Engineer: The target is a DUF5615 domain-containing protein from Hyphomonadaceae: MFLIDENLSWRLVRLIEQEFPDCRHLSSCGLMTARDEDVWAYAKANGFVLLSKDDDMQELVERHGAPPKLVWLKLGNVSTSQIAQVMLSRANDIRDFLQSPSGQLLVLD

The starting nanobody, numbered sequentially along its chain, is: QVQLQESGGGLVQAGGSLRLSCAASGSIDSDDAMGWYRQAPGKEREFVAAIDYDGDTHYADSVKGRFTISRDNAKNTVYLQMNSLKPEDTAVYYCAVEDPDTDEVAYWGQGTQVTVSS

Co-folded model of the target and the binder:
Amino acid sequence: MFLIDENLSWRLVRLIEQEFPDCRHLSSCGLMTARDEDVWAYAKANGFVLLSKDDDMQELVERHGAPPKLVWLKLGNVSTSQIAQVMLSRANDIRDFLQSPSGQLLVLD
Amino acid sequence: QVQLQESGGGLVQAGGSLRLSCAASGSIDSDDAMGWYRQAPGKEREFVAAIDYDGDTHYADSVKGRFTISRDNAKNTVYLQMNSLKPEDTAVYYCAVEDPDTDEVAYWGQGTQVTVSS
Repeated sequence: MFLIDENLSWRLVRLIEQEFPDCRHLSSCGLMTARDEDVWAYAKANGFVLLSKDDDMQELVERHGAPPKLVWLKLGNVSTSQIAQVMLSRANDIRDFLQSPSGQLLVLD
Repeated sequence: QVQLQESGGGLVQAGGSLRLSCAASGSIDSDDAMGWYRQAPGKEREFVAAIDYDGDTHYADSVKGRFTISRDNAKNTVYLQMNSLKPEDTAVYYCAVEDPDTDEVAYWGQGTQVTVSS
């Protein structure tokens, strides 16, 4: 489901798995030191949706377009639990975005 | 301020087992995770396993099913049980304390050598 960027916690995988199963964190994939372009290409090749708070990842998705789609977190300085709560509370909006044929970027703020 | 002391490294034949320990001195935030990283000669340091205070675990794909991380919160100690060791597991293993929101390592141990002979 989601490929979770290195600046988000691996704990998110379990916290959101009821609504978003099969998420992966970059640490599991050995991509913690990879460049943003390589992370983007991995997500495209393996059918992941990107989950990130990184401006550089947002710029990559805008330049290249989906796939992969990006859910971009702009929540400020919040805990991993707060990020999970936002994602679970907006699960229907996120699923609608993921199913949209024209959707490229969803901002969660 | 936290200091980390690893132990349990050594030489083992392929297929064997080792158990690493890491004791933390000082106060660890109740939200911090503890984990293990490793660095083989000529390679970048890579994530191995992590466990948070509540006991939730996370593993690199290369070790899942063979390695088990656990912690004893009363002793501020984390353990890595390494089974079915392969020559590819040869590395210096570092204990780490991680920020639970960013996974940034706040404290590193000095490392313990694990050598797996074929």

Analyst: All structures and effects of changes discussed here are computed predictions, not measurements.

Engineer: Does the binder variant Tyr59→Phe + Pro100→Ala + Asp103→Glu show enhanced affinity over the start?

Analyst: No, predicted affinity is comparable, so the start remains the parent sequence. Phe59 keeps the backbone hydrogen bond to target Ser28, while Ala100 loses the one to target Ser9. Glu103 retains Ser9 and trades contact with target Trp10 for a bond to Thr80, which may compensate.

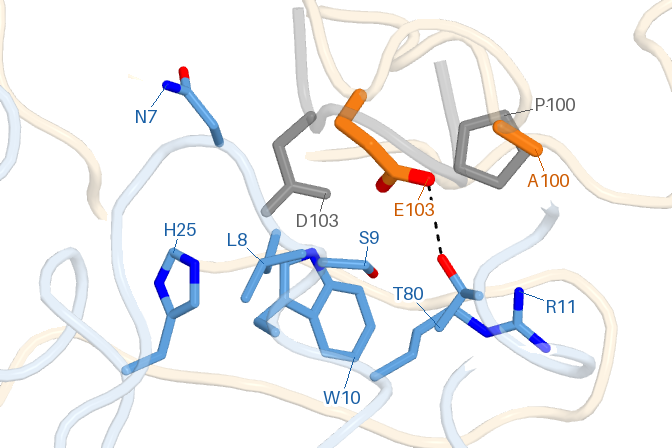
Asp103→Glu and Pro100→Ala near target Ser9, Trp10 and Thr80, with old side chains gray, new ones orange and target residues blue. Only one of the repeated predictions is pictured each time, with dashes for its possible hydrogen bonds; the text goes by what most predictions agree on, which may be fewer bonds.

Engineer: Does His58→Tyr + Tyr59→Glu + Asp101→Tyr reduce the binder's affinity?

Analyst: Yes, predicted affinity seems to fall sharply, and no reliable pose emerges. In the parent sequence, His58 lies against target Trp10 and hydrogen-bonds to Ser27 and Ser28, while Asp101 bonds to target Thr80. Bulkier tyrosines may not reproduce those links.

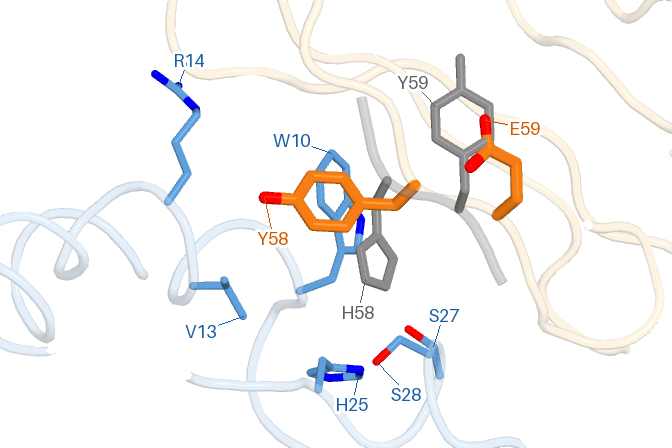
His58→Tyr and Tyr59→Glu beside target Trp10, Ser27 and Ser28.

Engineer: Is Ala33→Arg + Asp101→Phe + Thr102→Gln a weaker or stronger partner?

Analyst: Much weaker, it appears from the prediction, with no dependable placement. Phenylalanine cannot make Asp101's side-chain hydrogen bonds to target Thr80, and Arg33 may be repelled by target Arg11.

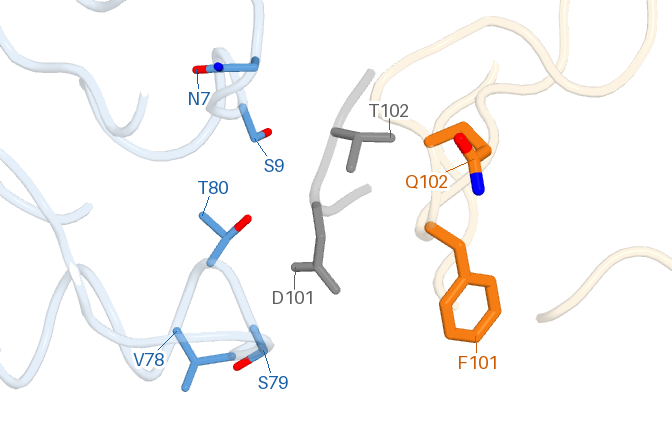
Asp101→Phe and Thr102→Gln, laid onto the earlier pose, near target Asn7, Ser79 and Thr80.

Engineer: Is His58→Phe + Tyr59→Asp + Asp103→Lys likely to make the binder stickier?

Analyst: No, it is predicted to be far less sticky, and its pose is uncertain. Phe58 lacks histidine's hydrogen-bonding nitrogens, and Lys103 reverses the charge of a residue bonded to target Ser9 and Trp10. Either could contribute.

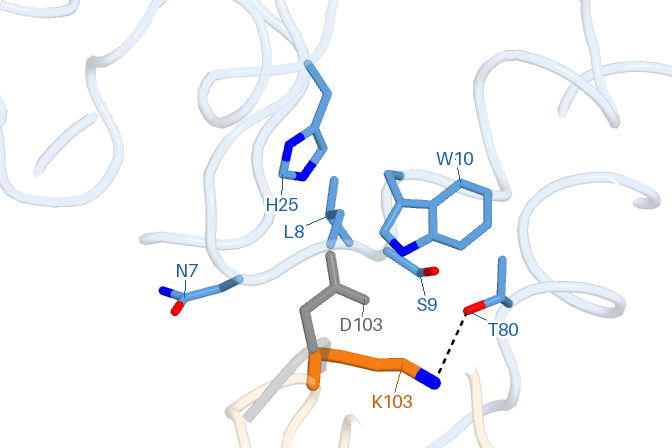
Asp103→Lys near target Ser9 and Trp10.

Engineer: Does Ala33→Asp + Asp56→Glu + Asp103→Gly disrupt association?

Analyst: No, predicted association is promoted, and this becomes the parent sequence. Ala33 and Asp56 only graze the target, whereas Asp33 forms a salt bridge with target Arg11 and the longer Glu56 forms one with target Arg14. These charge pairs plausibly outweigh the contacts Gly103 gives up.

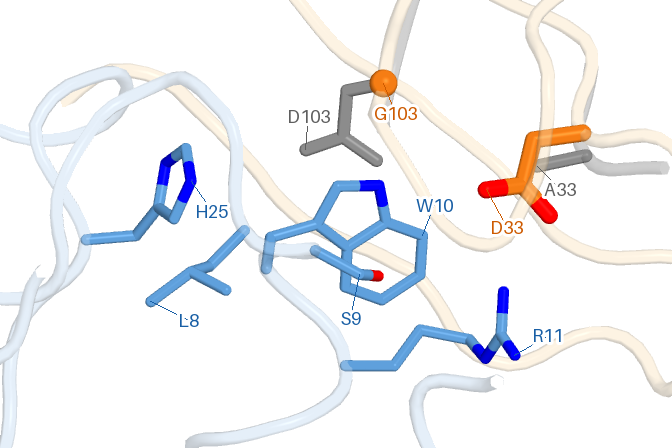
Asp103→Gly and Ala33→Asp near target Ser9, Trp10 and Arg11.

Engineer: Does Ala50→Tyr + His58→Met enhance affinity over the new parent sequence?

Analyst: No, computed affinity is greatly diminished, with no trustworthy pose. Both original residues rest against target Trp10. Tyrosine may crowd that ring, and methionine is a poor substitute for histidine's hydrogen bond to target Ser27.

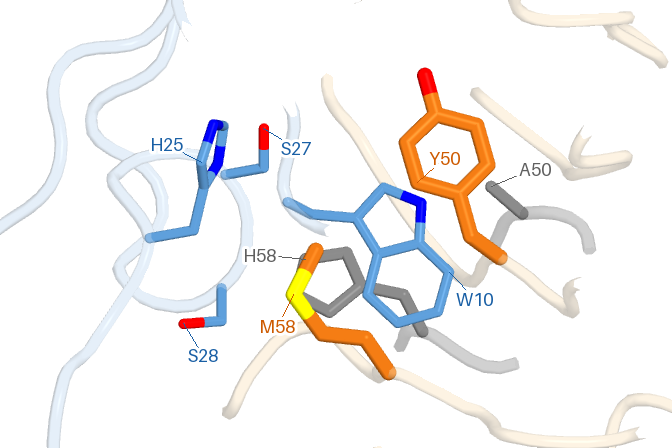
His58→Met and Ala50→Tyr beside target Trp10 and Ser27.

Engineer: Does Ala50→Glu + Asp52→Leu reduce affinity?

Analyst: Yes, modelled affinity seems to drop steeply, and the binder cannot be placed reliably. Glu50 may push a larger, charged group against target Trp10, while Leu52 removes a negative charge beside target Arg11.

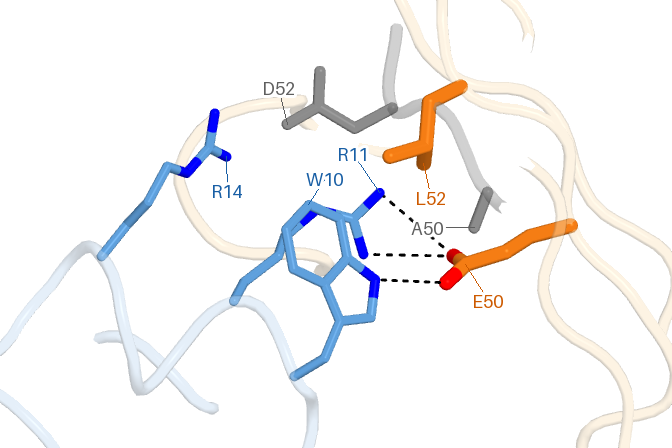
Asp52→Leu and Ala50→Glu near target Trp10, Arg11 and Arg14.

Engineer: Is Glu56→Val + Tyr59→Gln + Asp101→Ser a weaker or stronger partner?

Analyst: Far weaker, the prediction suggests, with the pose unresolved. Valine cannot keep the salt bridge to target Arg14, and serine may be too short to replace Asp101's bonds to target Thr80.

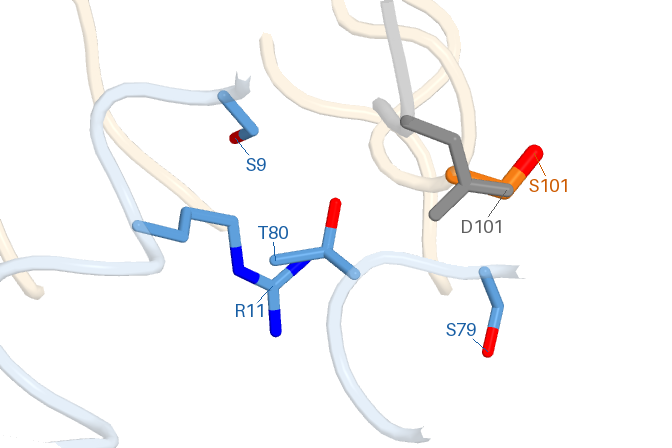
Asp101→Ser beside target Ser79 and Thr80.

Engineer: Is Asp52→Trp + Thr57→Tyr likely to make the binder stickier?

Analyst: No, it is expected to be much less sticky. Asp52 touches target Trp10 and Arg11, but Trp52 keeps only Arg11, and position 57 still just brushes Trp10. Binder Asp101 loses its bonds to target Thr80, so the added bulk may shift the binder.

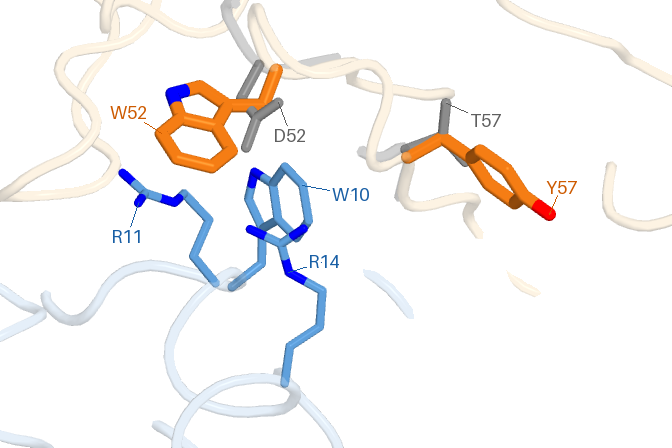
Asp52→Trp and Thr57→Tyr near target Trp10, Arg11 and Arg14.

Engineer: Does Pro100→Phe + Asp101→Asn + Thr102→Ala disrupt association?

Analyst: Yes, predicted association is weakened. Phe100 replaces proline's backbone bonds to target Ser9 and Arg11 with packing against them and Thr80, and position 102 stays marginal. Asn101 loses the hydrogen bonds to target Thr80, which may cost more than the new packing returns.

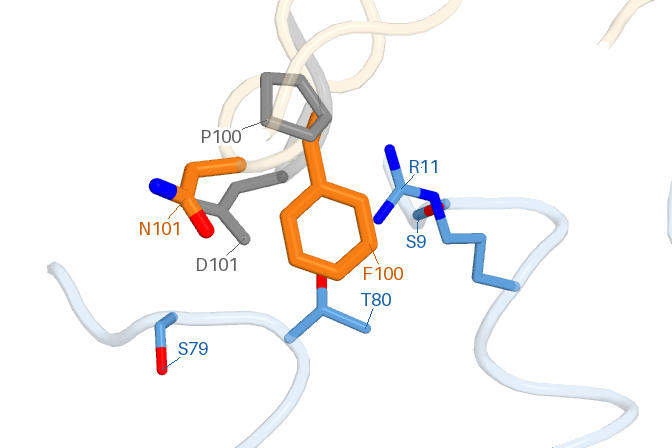
Asp101→Asn and Pro100→Phe near target Ser9, Arg11, Ser79 and Thr80.

Engineer: Does Asp33→Leu + Pro100→Ala show enhanced affinity?

Analyst: No, predicted affinity is diminished. Leu33 lies against target Trp10 and Arg11 but cannot form the salt bridge. Ala100 keeps the backbone bond to target Ser9 without the one to Arg11, and binder Asp101 loses its bonds to target Thr80. Nonpolar contact seems a poor exchange here.

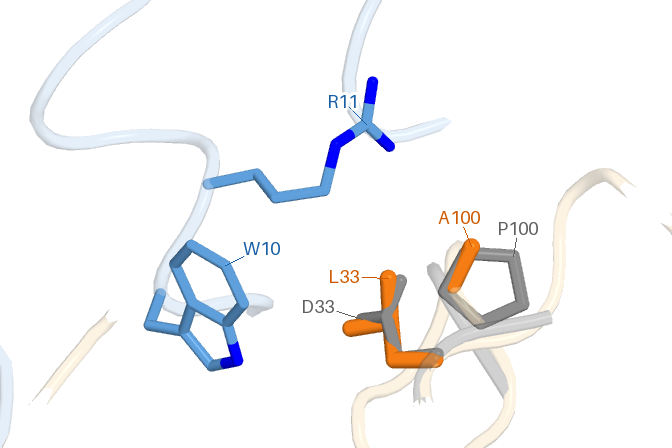
Pro100→Ala and Asp33→Leu beside target Trp10 and Arg11.

Engineer: Does Thr57→Ser + Gly103→Asn reduce affinity?

Analyst: No, predicted affinity seems to increase greatly, and both changes enter the parent sequence. Gly103 has no stable contact, whereas Asn103 hydrogen-bonds to the backbone of target Glu6 and Leu8, a role that suits an amide. That is the likelier cause, since position 57 still only skims target Trp10, but this step does not separate them. Binder Glu56 also gains packing against Trp10.

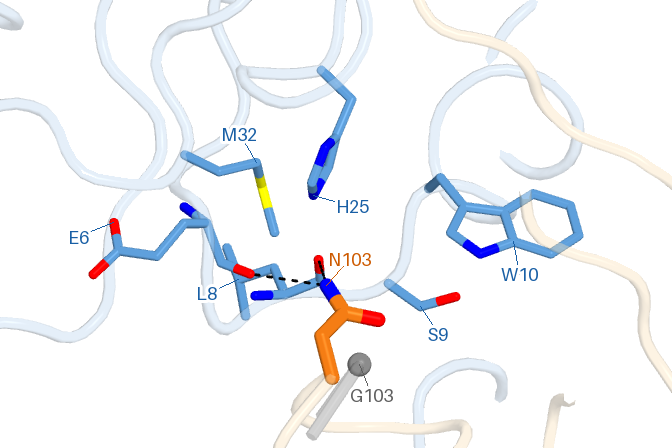
Gly103→Asn near target Glu6, Leu8 and Met32.

Engineer: Is Pro100→Ile + Thr102→Arg a weaker or stronger partner?

Analyst: Much weaker, it appears in the prediction. Neither new residue holds a lasting contact. Proline's backbone bonds to target Ser9 and Arg11 vanish, and binder Asp101 lets go of target Ser79 and Thr80, suggesting that this part of CDR3 is displaced.

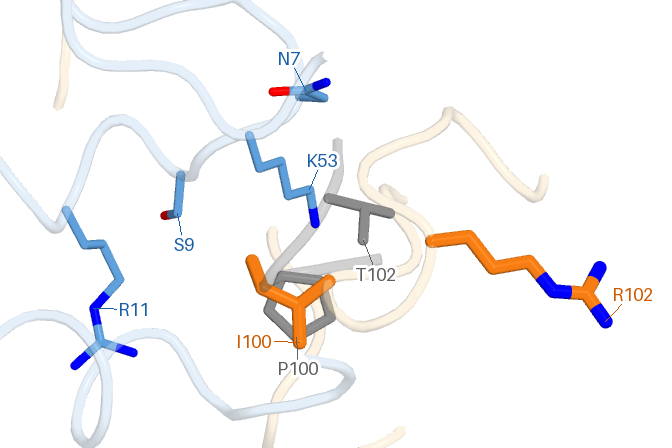
Pro100→Ile and Thr102→Arg near target Asn7, Ser9, Arg11 and Lys53.

Engineer: Is Asp33→Leu + Pro100→Ile + Asp101→Lys likely to make the binder stickier?

Analyst: No, it is computed to be far less sticky. Leu33 trades the salt bridge to target Arg11 for packing, Ile100 hardly reaches the target, and Lys101 makes no stable contact. Binder Asn103 also loses its bonds to target Glu6 and Leu8, so the damage spreads beyond the changed positions.

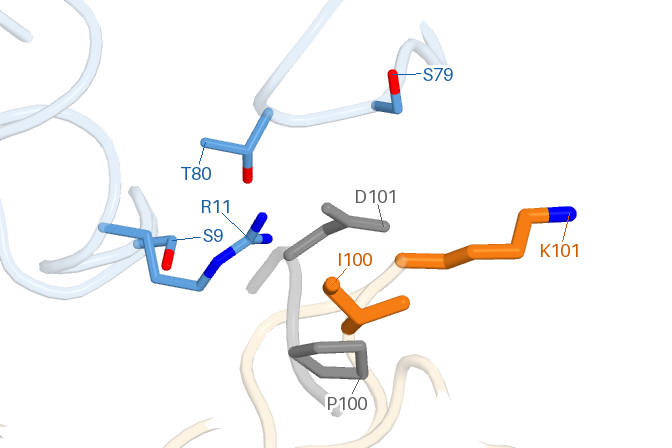
Asp101→Lys and Pro100→Ile near target Arg11, Ser79 and Thr80.

Engineer: Does Ala50→His + Ser57→Gly + Tyr59→Ile disrupt association?

Analyst: Yes, modelled association is severely disrupted. Yet His50 keeps the packing against target Trp10 and adds a hydrogen bond, positions 57 and 59 stay peripheral, and other contacts appear. The contacts do not explain this result.

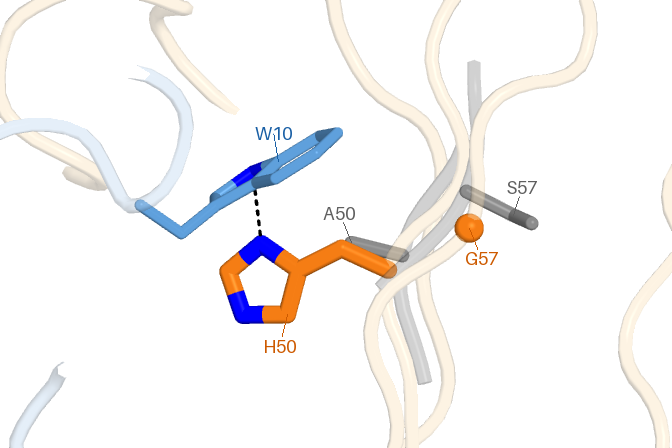
Ala50→His and Ser57→Gly beside target Trp10.

Engineer: Does Asp32→Tyr + Glu98→Met + Pro100→Phe show enhanced affinity?

Analyst: Yes, predicted affinity is enhanced, and all three changes are carried forward. Phe100 keeps the backbone bond to target Arg11 and packs against it, a pairing that suits an aromatic ring. The backbone bond to target Ser9 passes to binder Asp101. Binder Phe47 and Asn103 gain contact with target Met32, though Ala50 and Glu56 lose some packing. Positions 32 and 98 have no stable target contact before or after, but could help indirectly.

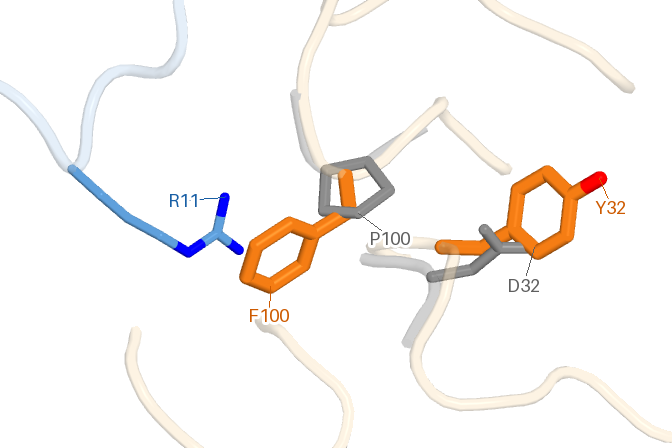
Pro100→Phe and Asp32→Tyr with target Arg11.

Engineer: Does Glu56→Asp + Asn103→Arg reduce affinity?

Analyst: Yes, predicted affinity seems to decrease sharply, leaving no reliable pose. The shorter Asp56 may fall short of target Arg14, and arginine may not fit where Asn103 meets the backbone of target Glu6 and Leu8.

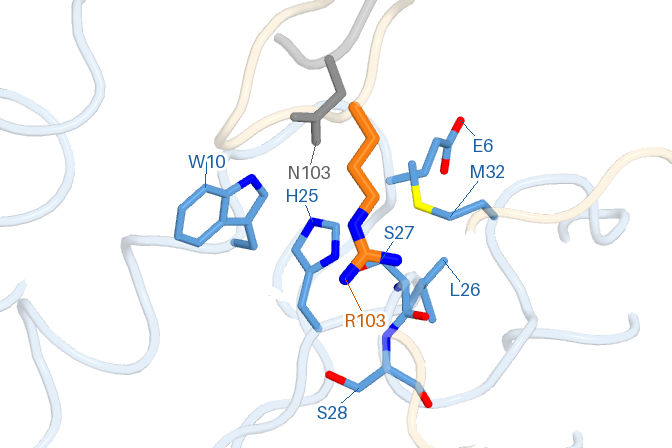
Asn103→Arg, laid onto the earlier pose, near target Glu6, His25 and Met32.

Engineer: Which design comes out best overall?

Analyst: The one carrying Asp32→Tyr + Ala33→Asp + Asp56→Glu + Thr57→Ser + Glu98→Met + Pro100→Phe + Asp103→Asn. It has a confidently modelled interface and is predicted to bind far better than the start: QVQLQESGGGLVQAGGSLRLSCAASGSIDSDYDMGWYRQAPGKEREFVAAIDYDGESHYADSVKGRFTISRDNAKNTVYLQMNSLKPEDTAVYYCAVMDFDTNEVAYWGQGTQVTVSS

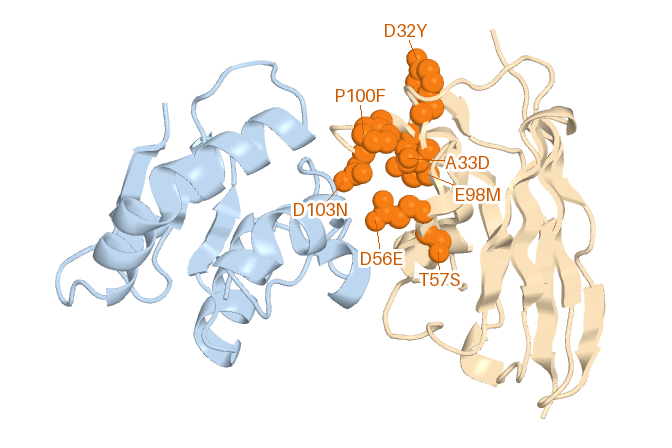
The final complex, with the target pale blue, the binder pale orange and side chains that differ from the start as orange spheres.

Engineer: What does this target want from a binder?

Analyst: The predictions favor acidic side chains facing its arginines: binder Asp33 and Asp52 at target Arg11, Glu56 at Arg14, and Asp61 at Arg24. They favor binder His58 against target Trp10 and Ser27, with Phe47 against target Ser27 and Met32. In CDR3, they favor Asp101 bonded to target Thr80 and a neutral amide at 103 for the backbone of target Glu6 and Leu8. Phe100 against target Arg11 seems to depend on context, appearing in an improvement when Asp101 is kept and in a decline when it is replaced.

They disfavor replacing binder Asp101 or His58, enlarging Ala50, putting bulky nonpolar residues at 33 or 52, isoleucine at 100, or positive charges at 33 or 101 to 103. Every step combines changes, so each of these single-position preferences is an inference.